Substitutions in a minibinder designed against ketohydroxyglutarate aldolase

Target, ketohydroxyglutarate aldolase from Streptomycetaceae: MTEVPRVDVVLSVDPGRFAETIRAAQAAGLTVTSEQPLIGTAAGTIAEDRIPLLRAVDGVEAVERDRTIRLPPPESPVQ

Starting binder, 72 residues: SRIREVVEEIEEYLEEFREMGLVTAVKFHLLQMLRVLEELEEGGISSEEAYRRLERIAERARRVLARARAAQ

The two are predicted to dock like this:
Amino acid sequence: MTEVPRVDVVLSVDPGRFAETIRAAQAAGLTVTSEQPLIGTAAGTIAEDRIPLLRAVDGVEAVERDRTIRLPPPESPVQ
Amino acid sequence: SRIREVVEEIEEYLEEFREMGLVTAVKFHLLQMLRVLEELEEGGISSEEAYRRLERIAERARRVLARARAAQ
Repeated sequence: MTEVPRVDVVLSVDPGRFAETIRAAQAAGLTVTSEQPLIGTAAGTIAEDRIPLLRAVDGVEAVERDRTIRLPPPESPVQ
Repeated sequence: SRIREVVEEIEEYLEEFREMGLVTAVKFHLLQMLRVLEELEEGGISSEEAYRRLERIAERARRVLARARAAQ
């Protein structure tokens, strides 16, 4: 059984429809780790192959994969 | 250059988000900016297109910052 990797994402969401939009994002597979409803941002995790579904949710304005935090380690003499 | 000026503007907004503890806003706008700069460096978009995309990111960051200040 092959597992799809889960990735960290950050979202921009219409703040006027925040709660409804987050609920729909969760139905698409998002696990929410933080919310800032008044400014319309959220962070969470999702299976990588569901990112297109998440972007299609009405009220989700944009989704970015949080790749900057997972920088590859520099080449090292130990590794 | 206009690209450098917009990048500096966005970085200023990121610092304001950091000072307000808005970590998700920092990450979102930073990631958007980095994607544009990577595509520009790789030759996937023109300088004019990169500038337009960065300008939209700056505009969005200004709107988010205004909402954050109003919520204080």

The site consisted of β-strands and neighbouring loops, with a largely nonpolar region around target Val10, Leu11, Ile39 and Ala62 and acidic side chains at target Glu61, Glu64 and Asp66. The starting binder engaged it mainly through its second and third helices. All structures and effects on binding described here were computed by structure prediction, and none was measured in the laboratory. Each design was made from, and compared with, the best one up to that point, termed the reference. Substitutions always refer to the binder.

The design carrying Lys27Val underperformed the reference in predicted binding. In the second helix, binder Lys27 had rested against target Val10 and formed a salt bridge with target Asp66. Valine preserved the nonpolar contact but had no charge to pair with the aspartate, which probably accounted for the decline. Lysine was retained.

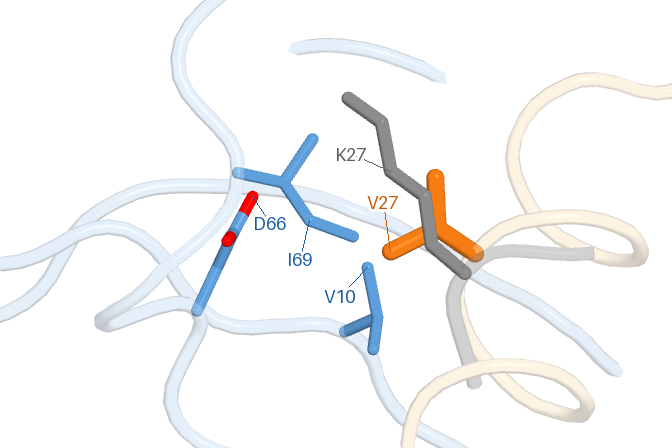
Lys27Val, with the old side chain in gray, the new one in orange, and target Val10, Asp66 and Ile69 in blue. Each close-up shows one of several predicted models, with close polar atoms joined by dashes; some don't hold up in repeat predictions, and the text doesn't count them.

Leu31Tyr/Arg60Tyr appeared strongly detrimental to modelled binding. Binder Leu31 had lain against target Glu64 and Asp66, while binder Arg60, in the third helix, had made a hydrogen bond to target Ser12 and a salt bridge to target Glu61. The substituted binder could not be placed reliably, so the effects of the two tyrosines could not be separated. Neither was kept.

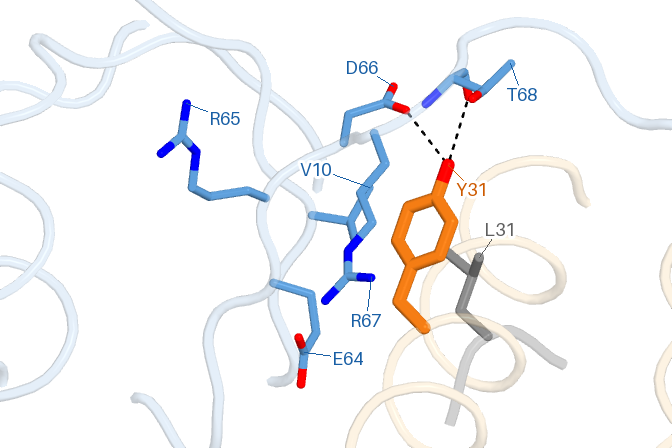
Leu31Tyr shown with target Val10 and the segment from Glu64 to Thr68.

Lys27Arg/Leu31Pro seemed to hurt predicted binding severely. The contacts of these positions with target Val10, Glu64 and Asp66 gave way to an uncertain binding arrangement. Arginine conserves the charge of lysine, whereas proline interrupts helical hydrogen bonding, making proline the likelier cause, although it was not examined alone. The pair was discarded.

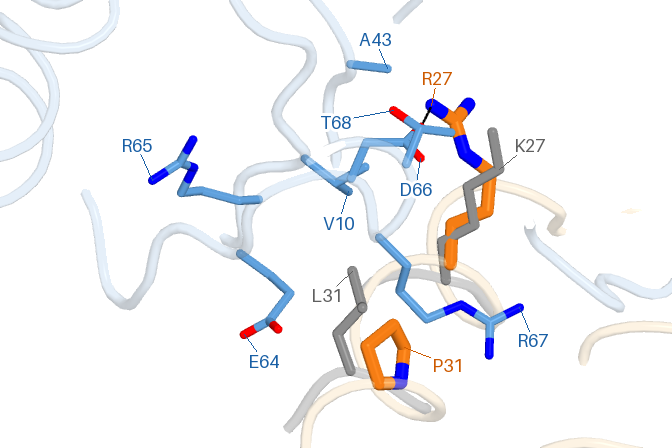
Lys27Arg and Leu31Pro shown with target Val10, Ala43 and Glu64 to Thr68.

Phe28Leu was predicted to bind far more tightly than the reference. Binder Phe28, in the second helix, had contacted target Val10, Leu11, Ser12, Ala62 and Glu64, and leucine kept all but Ala62. Elsewhere, binder Lys27 settled against target Asp66, while binder Arg60 lost its bonds to target Ser12 and Glu61. Leucine may have fitted these strands better than a rigid ring while remaining nonpolar and long enough to span them. This design became the reference.

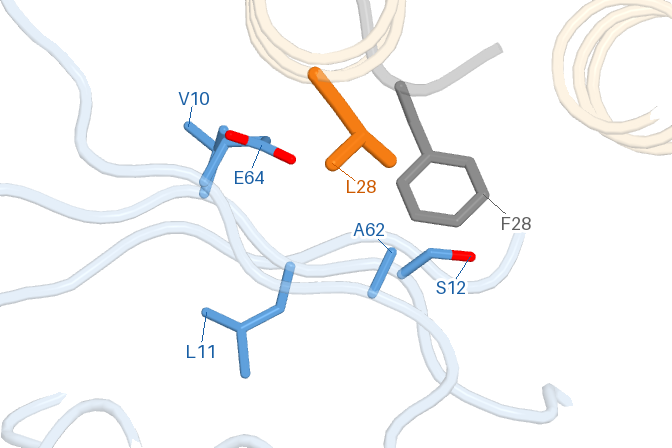
Phe28Leu shown with target Val10, Leu11, Ser12, Ala62 and Glu64.

Glu41Arg left the binder about as potent as the reference in the prediction. Neither side chain at this position, late in the second helix, touched the target consistently, which plausibly explained why reversing the charge mattered so little. The substitution was not carried forward.

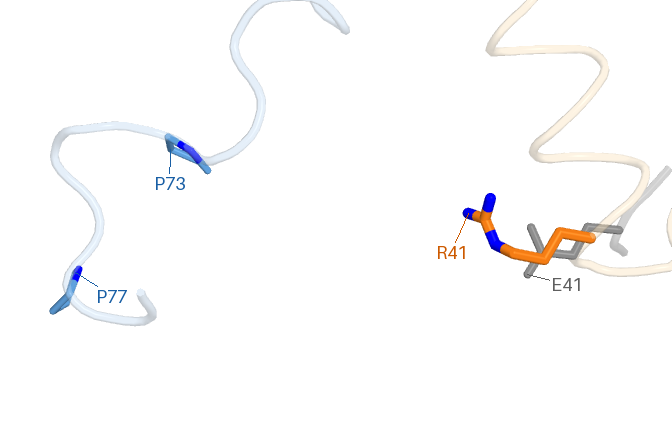
Glu41Arg shown with target Pro73 and Pro77.

The binder carrying Leu40Val roughly matched the reference in computed binding. This second-helix position lay outside the stable interface with either residue, so shortening the side chain removed no lasting contact with the target. Leucine was retained.

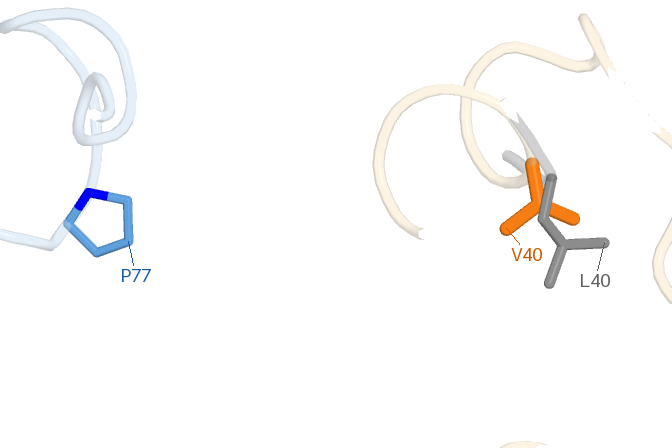
Leu40Val shown with target Pro77.

Gln32Glu appeared beneficial to predicted binding. Binder Gln32, in the second helix, had leaned on target Glu64 and formed a hydrogen bond with it. Glutamate stayed against that residue but lost the bond and brought two negative charges together. Such an exchange would ordinarily be unfavorable, and the contacts did not explain the gain. Glu32 joined Leu28 in the reference.

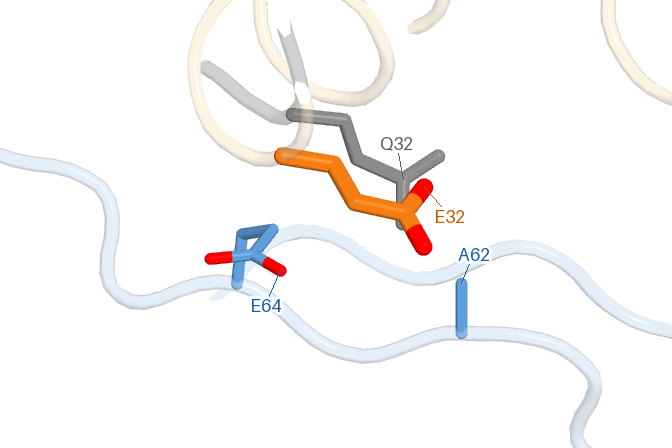
Gln32Glu shown with target Ala62 and Glu64.

Thr24Tyr/Lys27Phe/Leu31Tyr/Arg35Gln seemed to harm modelled binding greatly. Binder Thr24 had nestled against target Val10, Thr41 and Ala42, with a hydrogen bond to target Gln36. Binder Lys27 and Arg35 had formed salt bridges with target Asp66 and Glu64, respectively, and binder Leu31 had touched target Glu64 and Ile69. No dependable complex emerged afterwards. Crowding by the new rings and loss of positive charge were both plausible causes, and the set was rejected.

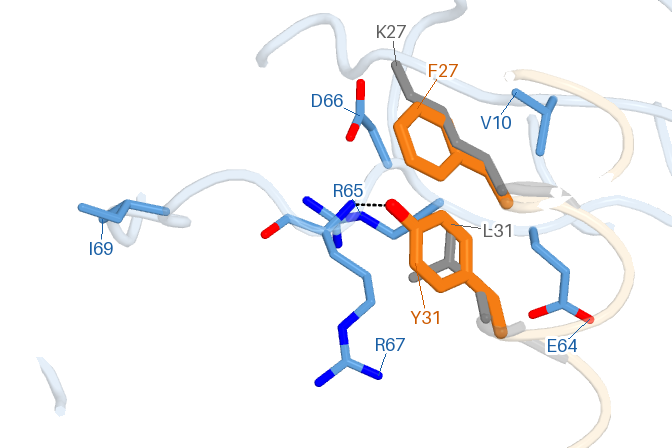
Lys27Phe and Leu31Tyr shown with target Val10, Glu64 to Arg67, and Ile69.

Glu32Lys/Glu38Arg was predicted to bind much more loosely than the reference. Binder Lys32 remained against target Glu64 but formed no salt bridge, despite their opposite charges. Farther along the helix, binder Glu38 had grazed target Arg67, and arginine there found no lasting partner. These modest changes did not account for so large a decline. Both glutamates were kept.

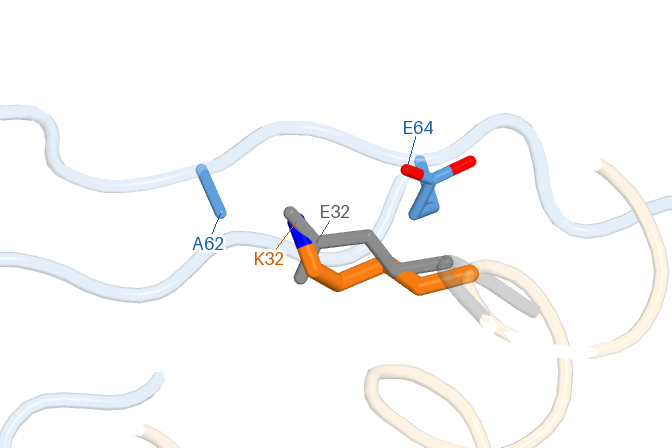
Glu32Lys shown with target Ala62 and Glu64.

Ala25Thr rendered the binder less potent than the reference in the prediction. Binder Ala25, early in the second helix, had made no persistent contact, whereas threonine brushed target Gln36, Ile39 and Thr41. Binder Thr24 lost its hydrogen bond to target Gln36 and its contacts with target Thr41 and Ala42, although binder Arg60 regained its salt bridge to target Glu61. The larger residue probably displaced its neighbour, and alanine was retained.

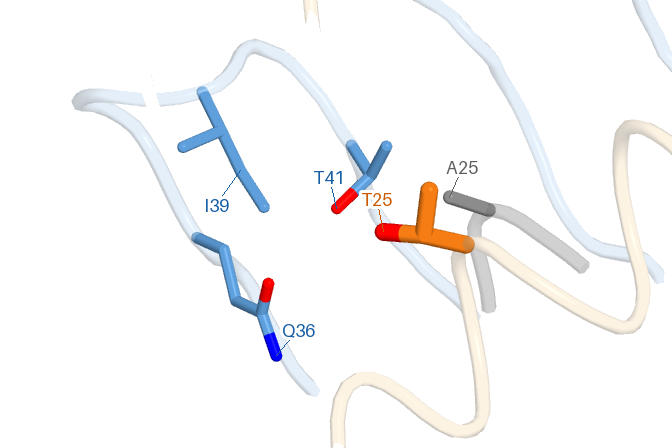
Ala25Thr shown with target Gln36, Ile39 and Thr41.

The design carrying Ala25Asn/Leu28Asn fell far short of the reference in predicted binding. Binder Leu28 had by then covered target Val10, Leu11, Ser12, Ala62 and Glu64, but with the asparagines the position of the binder became uncertain. A polar amide would be expected to suit that largely nonpolar patch poorly, and added bulk at binder position 25 may also have contributed. Neither substitution was adopted.

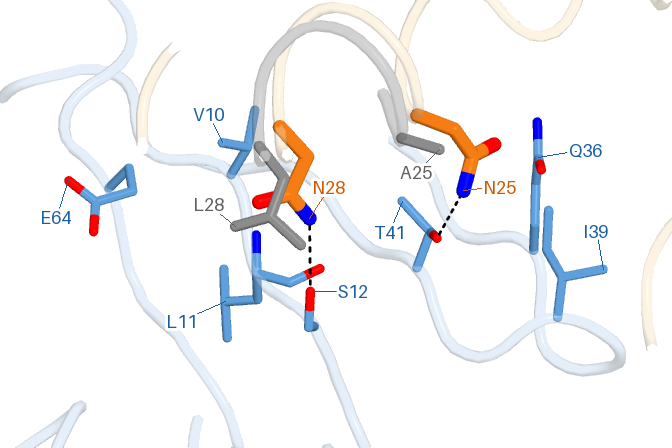
Ala25Asn and Leu28Asn shown with target Val10 to Ser12, Gln36, Ile39, Thr41 and Glu64.

Leu28Val/Leu31Arg/Glu32Arg/Glu41Ile appeared highly detrimental to computed binding. Binder Val28 still met target Val10, Leu11 and Ser12 but no longer reached target Ala62 and Glu64, against which binder Arg32 now lay. Binder Arg31 gained a salt bridge to target Asp66 and hydrogen bonds to the backbone of target Arg65 and Asp66. Binder Arg60 paired with target Glu61, and binder Ile41 remained unengaged. Shortening residue 28 or removing Glu32 from the binder may have outweighed the new polar contacts. The reference stood.

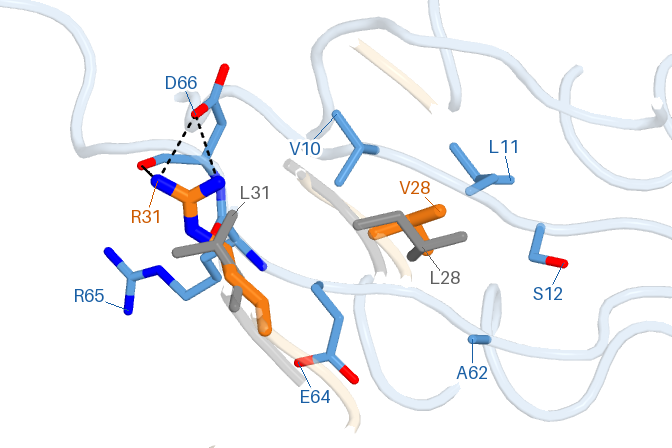
Leu28Val and Leu31Arg shown with target Val10 to Ser12, Ala62 and Glu64 to Asp66.

Ala25Thr/Leu31Trp/Arg35Tyr/Glu41Val seemed to weaken predicted binding greatly. Binder Thr25 formed a hydrogen bond with target Thr41, binder Trp31 spread across target Val10 and Glu64 to Asp66, and binder Val41 reached target Pro72. Binder Tyr35 made a hydrogen bond to the backbone of target Arg65, but the salt bridge to target Glu64 was gone. Binder Thr24 again parted from target Gln36 and Thr41, and binder Lys27 sat less closely against target Asp66. The added contacts apparently failed to compensate for those disturbed, and the design was set aside.

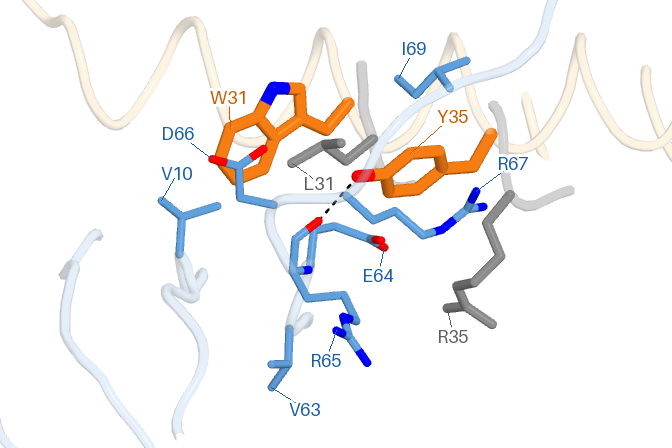
Leu31Trp and Arg35Tyr shown with target Val10, Val63 to Arg67, and Ile69.

Glu8Arg/Glu19Arg/Leu31Asn/Val64Ile was predicted to bind more tightly than the reference. Binder Asn31 stayed against target Glu64 and exchanged contact with target Ile69 for a hydrogen bond to the backbone of target Arg67, a role suited to a short amide. Binder Leu30 came to rest on target Thr68. In the third helix, binder Ile64 contacted target Ile39 as valine had. The first-helix arginines, like the glutamates before them, made no stable contact, though their charge may have complemented the acidic site from a distance. No substitution could be credited individually, and all four were carried forward.

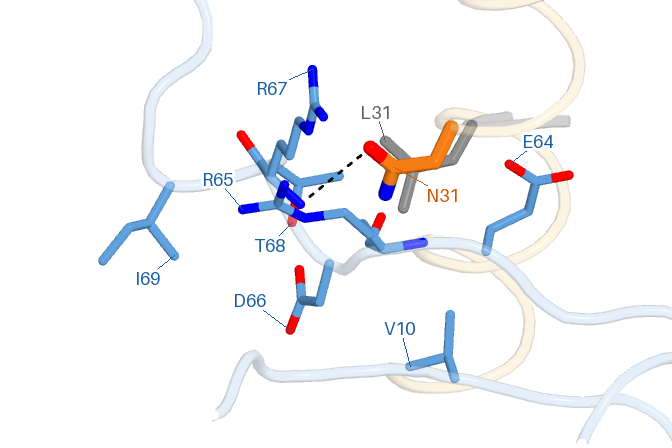
Leu31Asn shown with target Val10 and Glu64 to Ile69.

Glu32Ile made the binder far less potent than the reference in the prediction. Isoleucine still touched target Glu64 and removed the pairing of like charges, while binder Leu30 lost contact with target Thr68. A branched, nonpolar residue may have sat poorly beside the carboxylate, but why glutamate was preferred remained unclear. Binder Glu32 was retained.

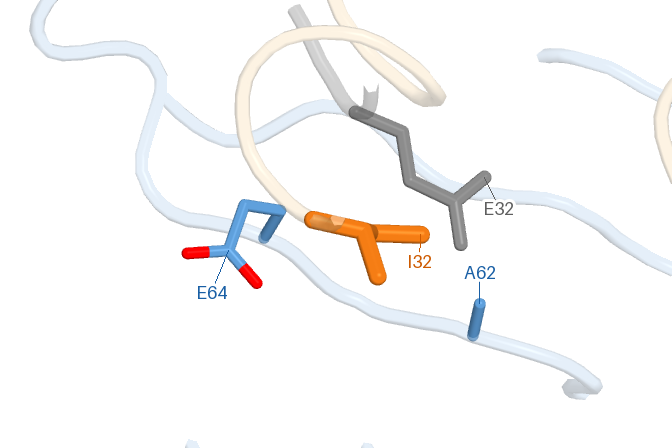
Glu32Ile shown with target Ala62 and Glu64.

The binder carrying Arg60Asn greatly underperformed the reference in modelled binding. Binder Arg60 had made only glancing contact with target Ser12, Glu61 and Ala62. Asparagine engaged none of them, and binder Leu30 again separated from target Thr68. A long, positive side chain near target Glu61 may have mattered more than its light contacts suggested. Arginine was kept.

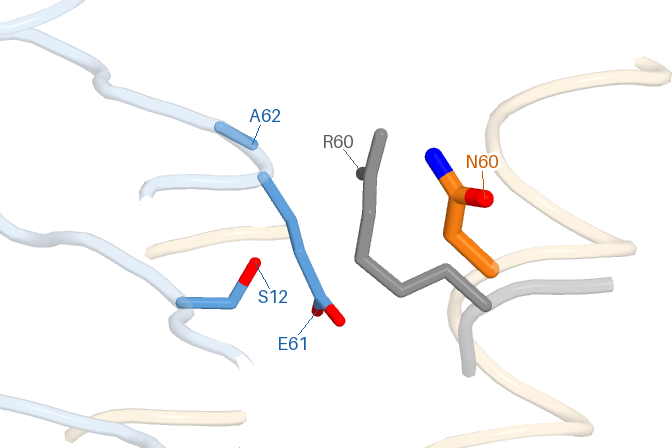
Arg60Asn shown with target Ser12, Glu61 and Ala62.

Val26Arg/Ile57Thr appeared favorable to predicted binding. These positions, in the second and third helices respectively, had no sustained contact with the target before or after substitution. The contacts therefore offered no explanation, although an indirect effect on the arrangement of the helices or on overall charge was possible. Both substitutions were adopted.

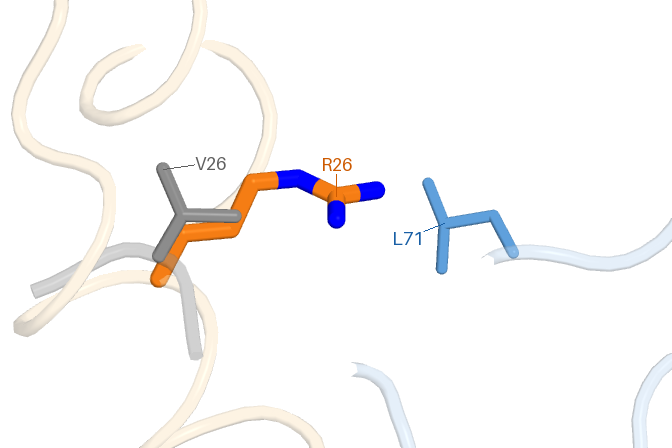
Val26Arg shown with target Leu71.

The best design overall carried Glu8Arg/Glu19Arg/Val26Arg/Phe28Leu/Leu31Asn/Gln32Glu/Ile57Thr/Val64Ile. It was predicted to bind far better than the starting binder, and its interface was modelled with confidence. Its sequence was: SRIREVVREIEEYLEEFRRMGLVTARKLHLNEMLRVLEELEEGGISSEEAYRRLERTAERARRILARARAAQ

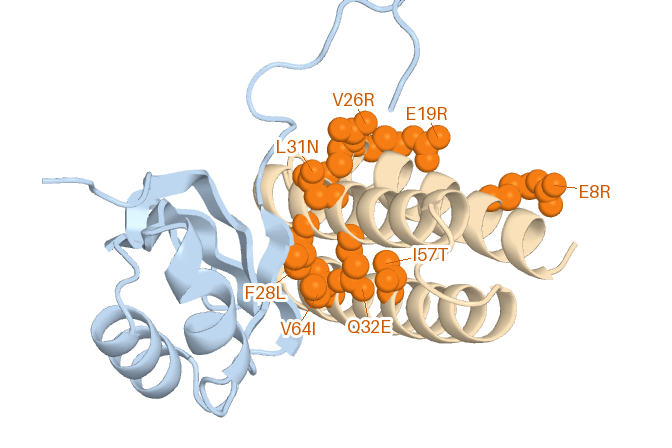
The final complex, with the target in pale blue, the binder in pale orange, and side chains that differ from the start as orange spheres.

Taken together, the predictions favored a binder that laid its second helix across the target strands. The clearest preference was for leucine at binder position 28, a medium-sized nonpolar side chain over target Val10, Leu11 and Ser12. Around it, the best design used a small hydrogen-bonding residue, binder Thr24, near target Gln36, and positive side chains, binder Lys27 and Arg35, opposite target Asp66 and Glu64. Glutamate was favored at binder position 32 despite the adjacent acid, as was arginine at position 60 despite its sparse contacts. Asparagine at binder position 31 was supported only as part of a group. Binder Leu22, Ile64 and Arg67 supplied hydrocarbon surface against target Ile39, and binder Leu30 against target Thr68, although none was varied alone.

The predictions disfavored replacing binder Lys27 or Arg60 with a short, neutral residue, enlarging binder Ala25, and placing isoleucine at position 32. Designs with valine or asparagine at binder position 28, an aromatic residue, proline or arginine at 31, a positive residue at 32, or a neutral one at 35 also fared much worse, though always alongside other substitutions. Additional contacts and apparently complementary charges were not enough by themselves to improve predicted binding to this target.